# Designing a minibinder against a bacterial nucleotidyltransferase

The target, a bacterial nucleotidyltransferase: MDNNLRWVQRFQNFDDALKTFSRVFERYQATPNDEVIQIALIQAFEFTFEIAWKTMKDFLEYEGYSGAGNSKQTVRVAFQAGLIANAEGWMAAIARRNMTSHVYNAVVLQETIDFIRDEFKPLVQALYNKLSDQLNSKQ

The starting design, a 90-residue minibinder: MEEEDDEEEFERRRKRIAQVFEILAEFYQIRVKDDYSPEDIFADLEKFIFIFFLVLKREGVDEEIAEEVRALFEEVLEYMKEIFEEERRQ

The two are predicted to dock like this:
């Protein structure tokens, strides 16, 4: 295993972030109406999303793909490369991330929580599994 | 006499607030390992201040008091940014 590669180092941090996200999600499932835990889950989403797409970018650059600059560009290249299967889901995650940085009413909060539970969690798990397979299969 | 329920509720609120900041600290430690820039760190602290303010309002703290706390934290943050910028210039 080549731990000096930039994408591998970031993937290790992505793994840590996903573990923390999973613990927060379990707390949310135990008390889904606790607004403080909902706020924590949104922060876990923002943080995990950030490192997930940056891990995509680092991996794609290591594999020789060009054009992965910002999060939208990175998602497009990741889909073209076969790293992700659901580009529309990741584009929705970008849009949701952009809506969470300010004060929102209770409807926006609930819609964001629903998106994290129903859409983001499967998306980020699938990416993690794909990158983990790439790491293990690269000798 | 009266306020045992108030003290239990206060302790419960403190525990919930601490849970949020414990989670944020875990993510912050991950970002530091990831060669995170000082600008990213300051942006995270700004979000911390915003979340703290939001939690105070949701827990029923008087809006004027919550705003004064937020403003104090933001003033401290701006001072820290200035110190950091001065060190980068030498």
């Amino acid at each position: 295993m080549d731990n000096n590669l930039r994408w591998v180092q970031r993937f290790q941090n992505f793994d840590d972030a996903l573990k923390t996200f999973s613990r927060v999600f379990e707390r949310y499932q135990a008390t889904p109406n606790d607004e403080v835990i909902q706020i924590a889950l949104i922060q876990a989403f923002e943080f995990t999303f950030e490192i997930a797409w940056k891990t995509m970018k680092d991996f794609l650059e290591y594999e020789g793909y060009s054009g992965a600059g910002n999060s939208k560009q990175t998602v497009r290249v990741a889909f073209q490369a076969g790293l992700i299967a659901n580009a529309e889901g990741w584009m929705a995650a970008i849009a949701r991330r952009n809506m969470t940085s300010h004060v929102y009413n209770a409807v926006v909060l609930q819609e964001t929580i629903d998106f994290i539970r129903d859409e983001f969690k499967p998306l980020v798990q699938a990416l993690y599994n794909k990158l983990s397979d790439q790491l293990n299969s690269k000798q | 006499m009266e306020e045992e329920d108030d003290e239990e509720e206060f302790e419960r609120r403190r525990k919930r607030i601490a849970q949020v900041f414990e989670i944020l600290a875990e993510f912050y430690q991950i970002r530091v390992k990831d060669d995170y820039s000082p600008e990213d760190i300051f942006a995270d602290l700004e979000k911390f201040i915003f979340i703290f303010f939001l939690v105070l309002k949701r827990e029923g703290v008087d809006e004027e008091i919550a705003e004064e706390v937020r403003a104090l934290f933001e003033e401290v943050l701006e001072y820290m940014k200035e110190i950091f910028e001065e060190e980068r210039r030498q």

The site was largely helical. Target Ala17, Thr20, Val24, Ala44 and Phe47 offered a mostly nonpolar surface to the binder's first helix, bordered by Arg10, Asp16 and Arg23. The second helix faced target Glu35, Ile39, Gln43 and Glu46.

All structures and outcomes here were computed, with no laboratory measurement. Each round made substitutions in the reference, the best binder up to that point.

## Round 1: Asp35 to Ser, Leu54 to Ile

In this variant, the binder's predicted hold on the target was essentially unchanged, and the reference stayed. Neither original residue had a steady contact to lose, and Ile54 only grazed target Ile39 and Tyr104.

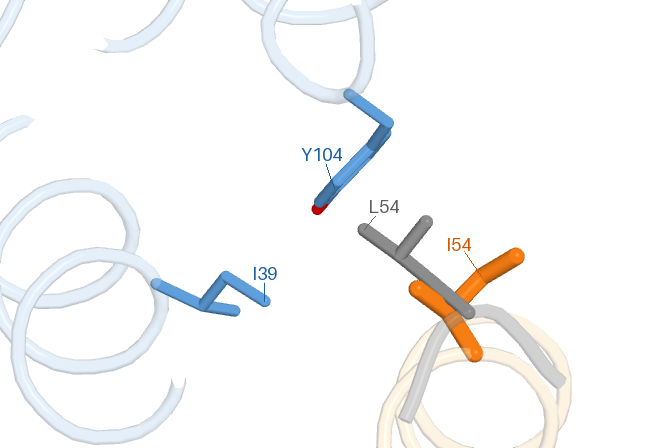
Leu54 to Ile near target Ile39 and Tyr104, with the old side chain gray, the new one orange and target residues blue. The close-ups each come from a single predicted structure, whose polar contacts are dashed; the description keeps to bonds found in a majority of the models.

## Round 2: Arg31 to Val, Lys47 to His

With this pair in place, the binder was predicted to underperform the reference. Arg31 had rested on target Phe47, and Lys47 had formed a salt bridge with target Glu46. The shorter replacements may have reached neither, but no reliable pose emerged to check.

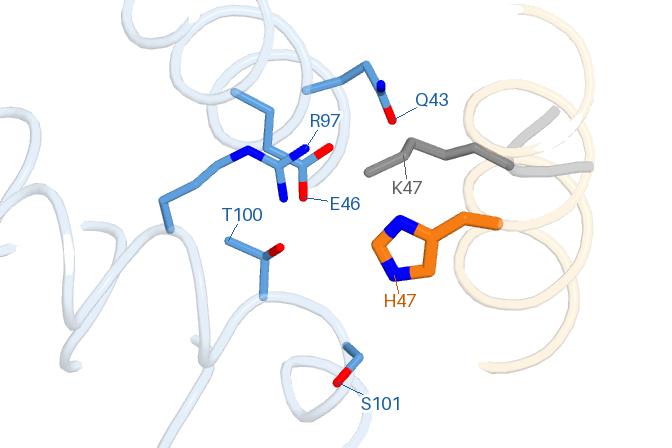
Lys47 to His, with target Gln43, Glu46, Arg97, Thr100 and Ser101.

## Round 3: Phe27 to Val, Phe50 to Trp

Introducing these substitutions brought a decline in predicted binding and left the pose uncertain. Phe27 had nestled among target Ala17, Thr20, Ala44 and Phe47, a space valine was probably too short to fill. Phe50 had made no steady contact, though tryptophan's bulk could also have mattered.

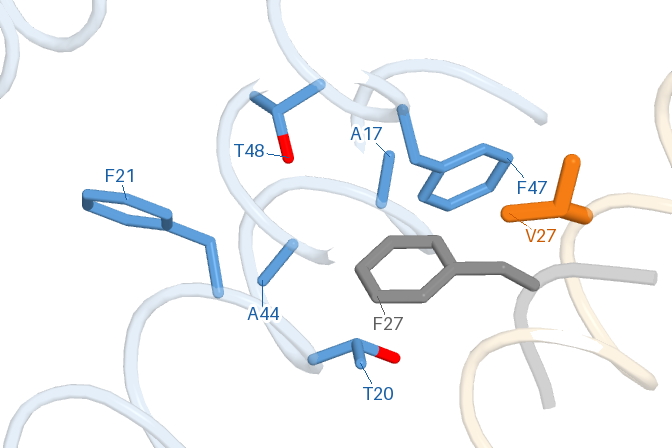
Phe27 to Val among target Ala17, Thr20, Phe21, Ala44, Phe47 and Thr48.

## Round 4: Leu24 to Met, Tyr28 to Ala, Lys33 to Arg, Arg58 to Lys

The modelled hold stayed about the same, so the reference was kept. Met24 still lay against target Gln43, and Ala28 gave up only a glancing contact with target Phe47. Both basic swaps conserved charge and salt bridges: Arg33 with target Asp16, Lys58 with target Glu35.

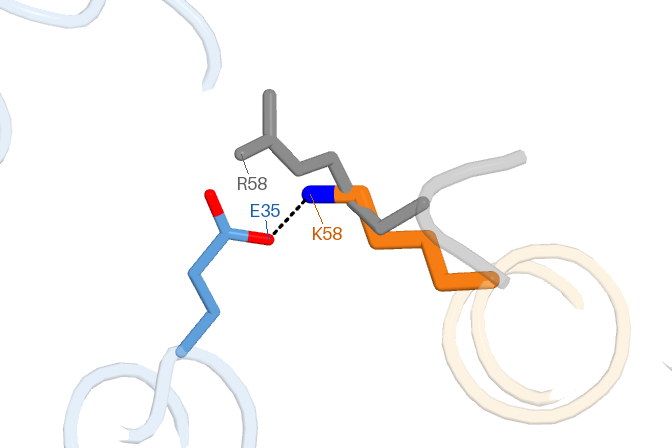
Arg58 to Lys beside target Glu35.

## Round 5: Ile23 to Thr, Tyr28 to Phe, Arg31 to Phe, Asp34 to Asn

With these in place, the binder fell short of the reference in the prediction and could not be placed reliably. Asp34 had paired with target Arg10 and hydrogen-bonded to target Asn13; neutral asparagine cannot form that salt bridge. Thr23 offered less nonpolar surface for target Val24, and both aromatic replacements altered positions that had adjoined target Phe47. Any could have contributed.

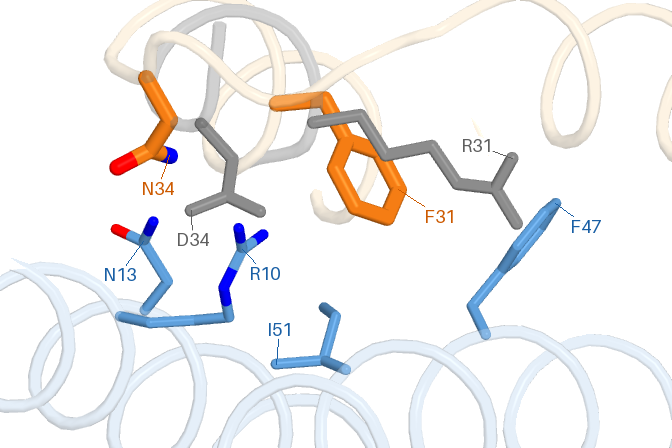
Asp34 to Asn and Arg31 to Phe, with target Arg10, Asn13, Phe47 and Ile51.

## Round 6: Glu26 to Tyr, Phe27 to Tyr, Ile30 to Met, Phe50 to Leu

These substitutions lowered predicted binding, with no dependable pose. Tyr26 removed the charge that had paired with target Arg23, and Tyr27 may have forced a hydroxyl into nonpolar surroundings. Met30 replaced a branched side chain seated on target Asn13, Asp16 and Ala17, while position 50 had been peripheral.

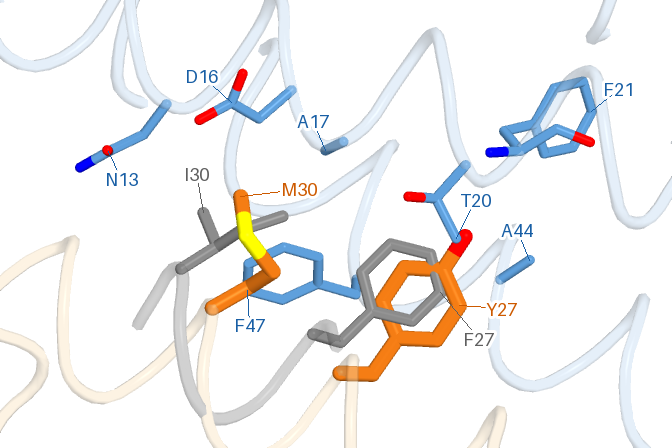
Phe27 to Tyr and Ile30 to Met, with target Asn13, Asp16, Ala17, Thr20 and Phe47.

## Round 7: Lys33 to Leu, Asp44 to Glu

In this variant, the predicted hold was weaker and the pose unresolved. Asp44 had only brushed target Phe47, so the likelier cost was losing Lys33's salt bridge to target Asp16, which arginine had preserved.

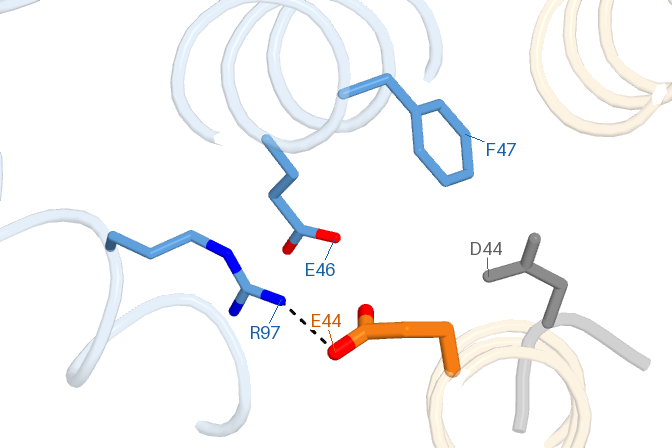
Asp44 to Glu near target Glu46, Phe47 and Arg97.

## Round 8: Ile30 to Pro, Asp34 to Gln

With Pro30 and Gln34, the binder was predicted to trail the reference by far. Proline lacks the amide hydrogen a helix needs and may have distorted the stretch facing target Asn13 and Ala17. Glutamine removed the charge opposite target Arg10. No trustworthy pose was available to test either explanation.

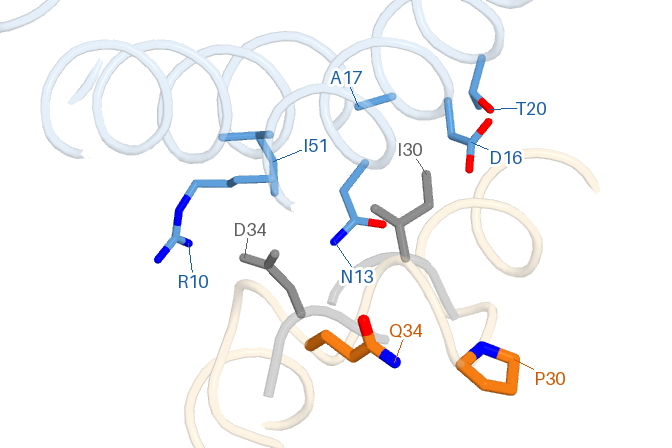
Asp34 to Gln and Ile30 to Pro, with target Arg10, Asn13, Asp16 and Ala17.

## Round 9: Val20 to Ile, Leu54 to Arg, Val55 to Ile, Arg58 to Val

Introducing these improved predicted binding, and the variant became the reference. The larger Ile20 settled against target Val36 and Ala40, where valine had scarcely reached Val36. Arg54 lay on target Tyr104 and took over Arg58's salt bridge to target Glu35, while Val58 contacted target Glu35 and Val36. Ile55 made no steady contact. Added packing plausibly helped, though no substitution was isolated.

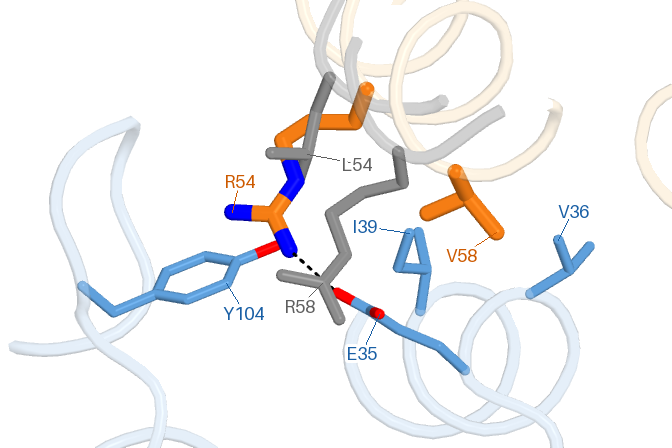
Arg58 to Val and Leu54 to Arg, with target Glu35, Val36, Ile39 and Tyr104.

## Round 10: Ile20 to Ala, Glu26 to Ile, Asp34 to Ser, Arg54 to Gln

The computed hold was far weaker, and no convincing pose formed. Alanine trimmed the side chain that had covered target Val36 and Ala40. The other substitutions removed the charged partners of target Arg23, Arg10 and Glu35, and these losses probably compounded.

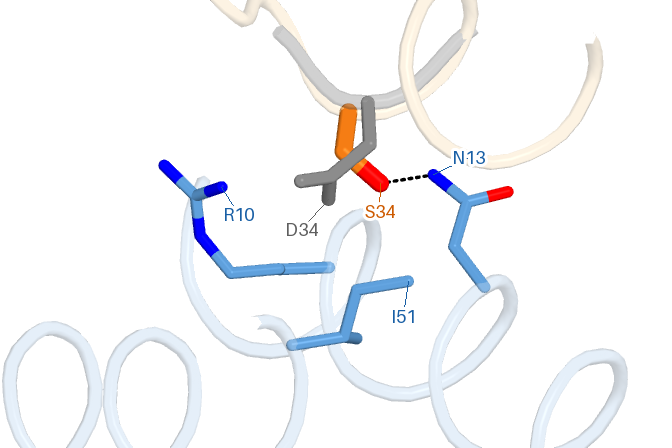
Asp34 to Ser near target Arg10, Asn13 and Ile51.

## Round 11: Gln19 to Ala, Phe50 to Ala

With both alanines, the binder roughly matched the reference in the prediction and did not replace it. Position 19 still skimmed target Arg27. Position 50 lost the packing it had acquired on target Tyr104, and Arg54 lost its bridge to target Glu35 while gaining contact with target Ile39. Neither lost interaction seemed essential.

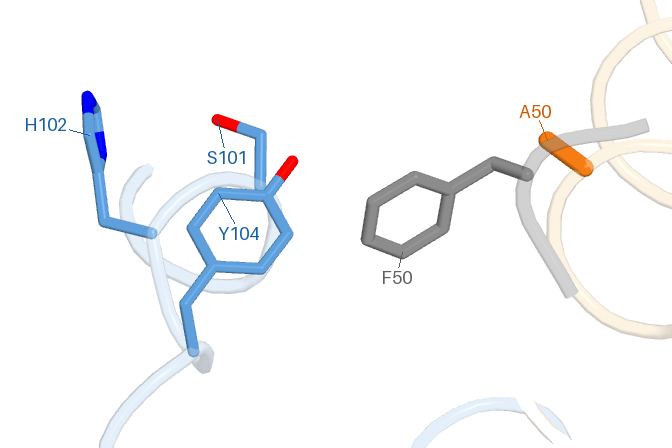
Phe50 to Ala beside target Ser101, His102 and Tyr104.

## Round 12: Ile30 to Met, Asp35 to Asn, Phe50 to Leu, Arg54 to Glu

These changes reduced predicted binding and shifted the pose. Met30 exchanged target Asn13 for Phe47, and Asn35 lost a faint contact with target Arg10. Leu50 left target Tyr104, which Glu54 now hardly met. Glu54 also put a negative charge where arginine had paired with target Glu35, so repulsion may have contributed.

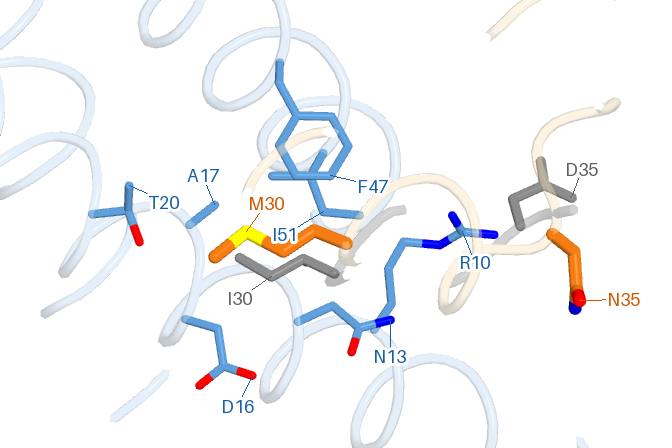
Ile30 to Met and Asp35 to Asn, with target Arg10, Asn13, Asp16, Ala17 and Phe47.

## Round 13: Arg16 to Gly, Ile23 to Leu

In this variant, the predicted hold was stronger, and it became the reference. Gly16 surrendered a salt bridge to target Asp34 and packing on target Val36. Leu23 kept target Val24 and traded target Arg27 for Arg23. Binder Leu24, Phe27 and Tyr36 gained contacts with target Ala40, Phe21 and Phe47, respectively. Closer nonpolar seating may have outweighed the lost salt bridges, which included Arg54's.

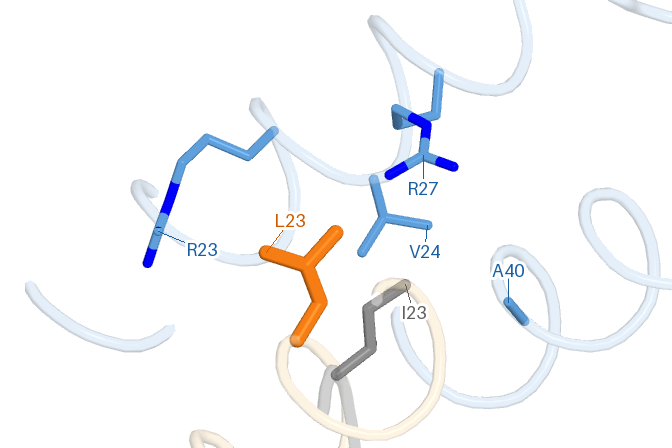
Ile23 to Leu among target Arg23, Val24, Arg27 and Ala40.

## Round 14: Phe27 to Met, Phe48 to Asn

With Met27 and Asn48, the binder was predicted to outperform the reference by far, and replaced it. Methionine kept the ring's contacts with target Ala17, Thr20, Phe21, Ala44 and Phe47, perhaps fitting them more flexibly. Asn48 let go of target Ile39 but stayed against Gln43, adding a hydrogen bond involving the backbone. Binder Arg13 also gained a salt bridge to target Glu35. Neither substitution could be credited alone.

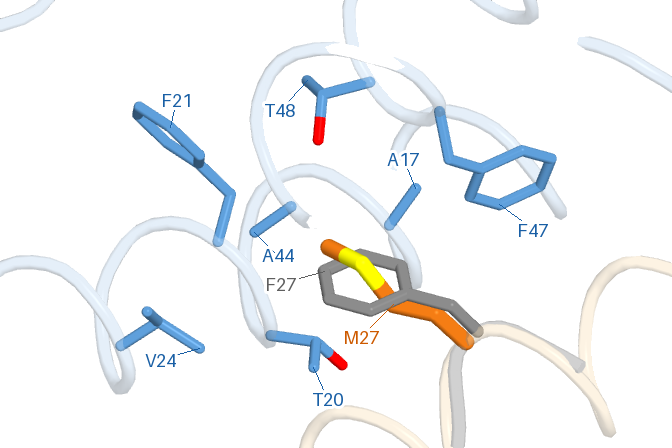
Phe27 to Met among target Ala17, Thr20, Phe21, Ala44 and Phe47.

## Round 15: Lys33 to Ile, Glu59 to Pro

Introducing this pair caused a large drop in predicted binding and left no reliable pose. Ile33 could not pair with target Asp16. Pro59 removed a like charge beside target Glu35, but may have disturbed the second helix.

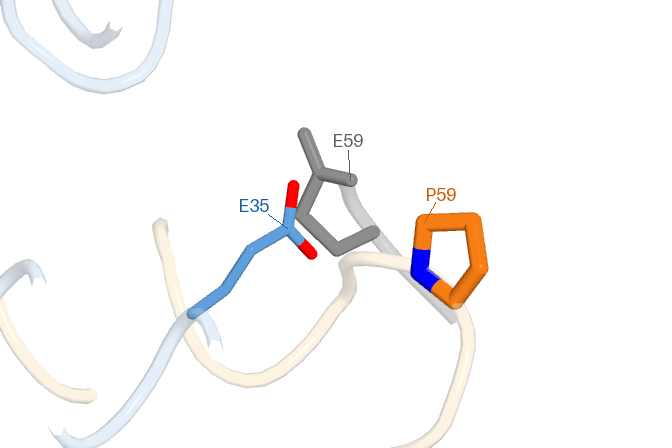
Glu59 to Pro beside target Glu35.

## Round 16: Glu26 to Ser, Ile30 to Leu, Tyr36 to Asp, Ile55 to Phe

The modelled hold was far weaker. Ser26 lost the bridge to target Arg23, and Leu30 swapped target Phe47 for Ile51. Asp36 paired with target Lys54 but abandoned tyrosine's contacts with target Phe47 and Glu50. Phe55 kept the contacts with target Ile39 and Tyr104 that Ile55 had by then developed, and reached Glu35 and Leu109. The new contacts evidently did not compensate, perhaps because Met27 also left target Phe21 and Asn48 lost its hydrogen bond.

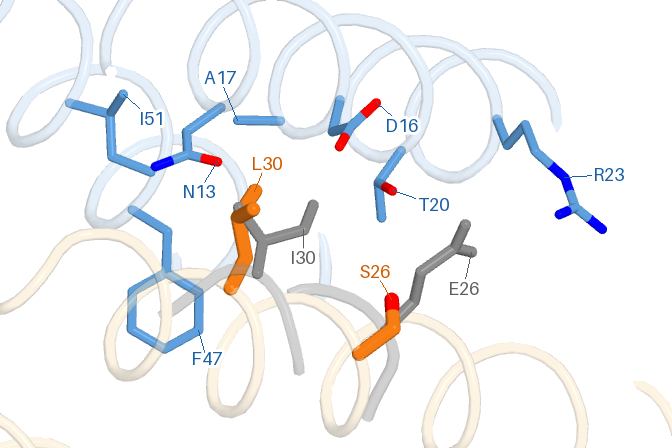
Ile30 to Leu and Glu26 to Ser, with target Asn13, Asp16, Arg23, Phe47 and Ile51.

## The final design

The best design came from round 14 and also carried the substitutions of rounds 9 and 13. Its interface was confidently modelled, and its predicted binding far exceeded the starting design's.

Final sequence: MEEEDDEEEFERRRKGIAQIFELLAEMYQIRVKDDYSPEDIFADLEKNIFIFFRILKVEGVDEEIAEEVRALFEEVLEYMKEIFEEERRQ

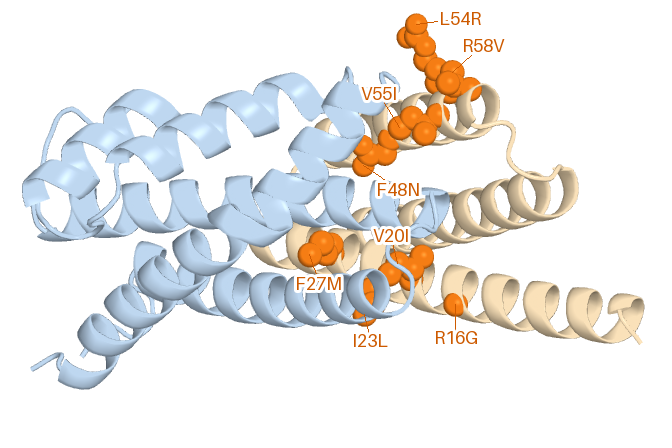
The final complex, with the target pale blue, the binder pale orange and side chains differing from the start as orange spheres.

## What this target wants

The predictions favored a nonpolar face on the binder's first helix: Ile20 and Leu23 over target Val24, Met27 between target Ala17, Phe21 and Phe47, and Ile30 against target Asn13 and Ala17. Around it they favored complementary charges, with binder Glu26 facing target Arg23, Lys33 or Arg33 facing target Asp16, and Asp34 facing target Arg10. On the second helix, the best design set Asn48 against target Gln43, and Arg54 and Ile55 against target Tyr104.

Because substitutions came in groups, individual preferences remain inferences. The predictions disfavored variants that neutralized position 26, 33 or 34, replaced Ile30 or Arg31, put valine or tyrosine at 27, or placed proline in a helix. Positions 19, 28 and 50 tolerated alanine.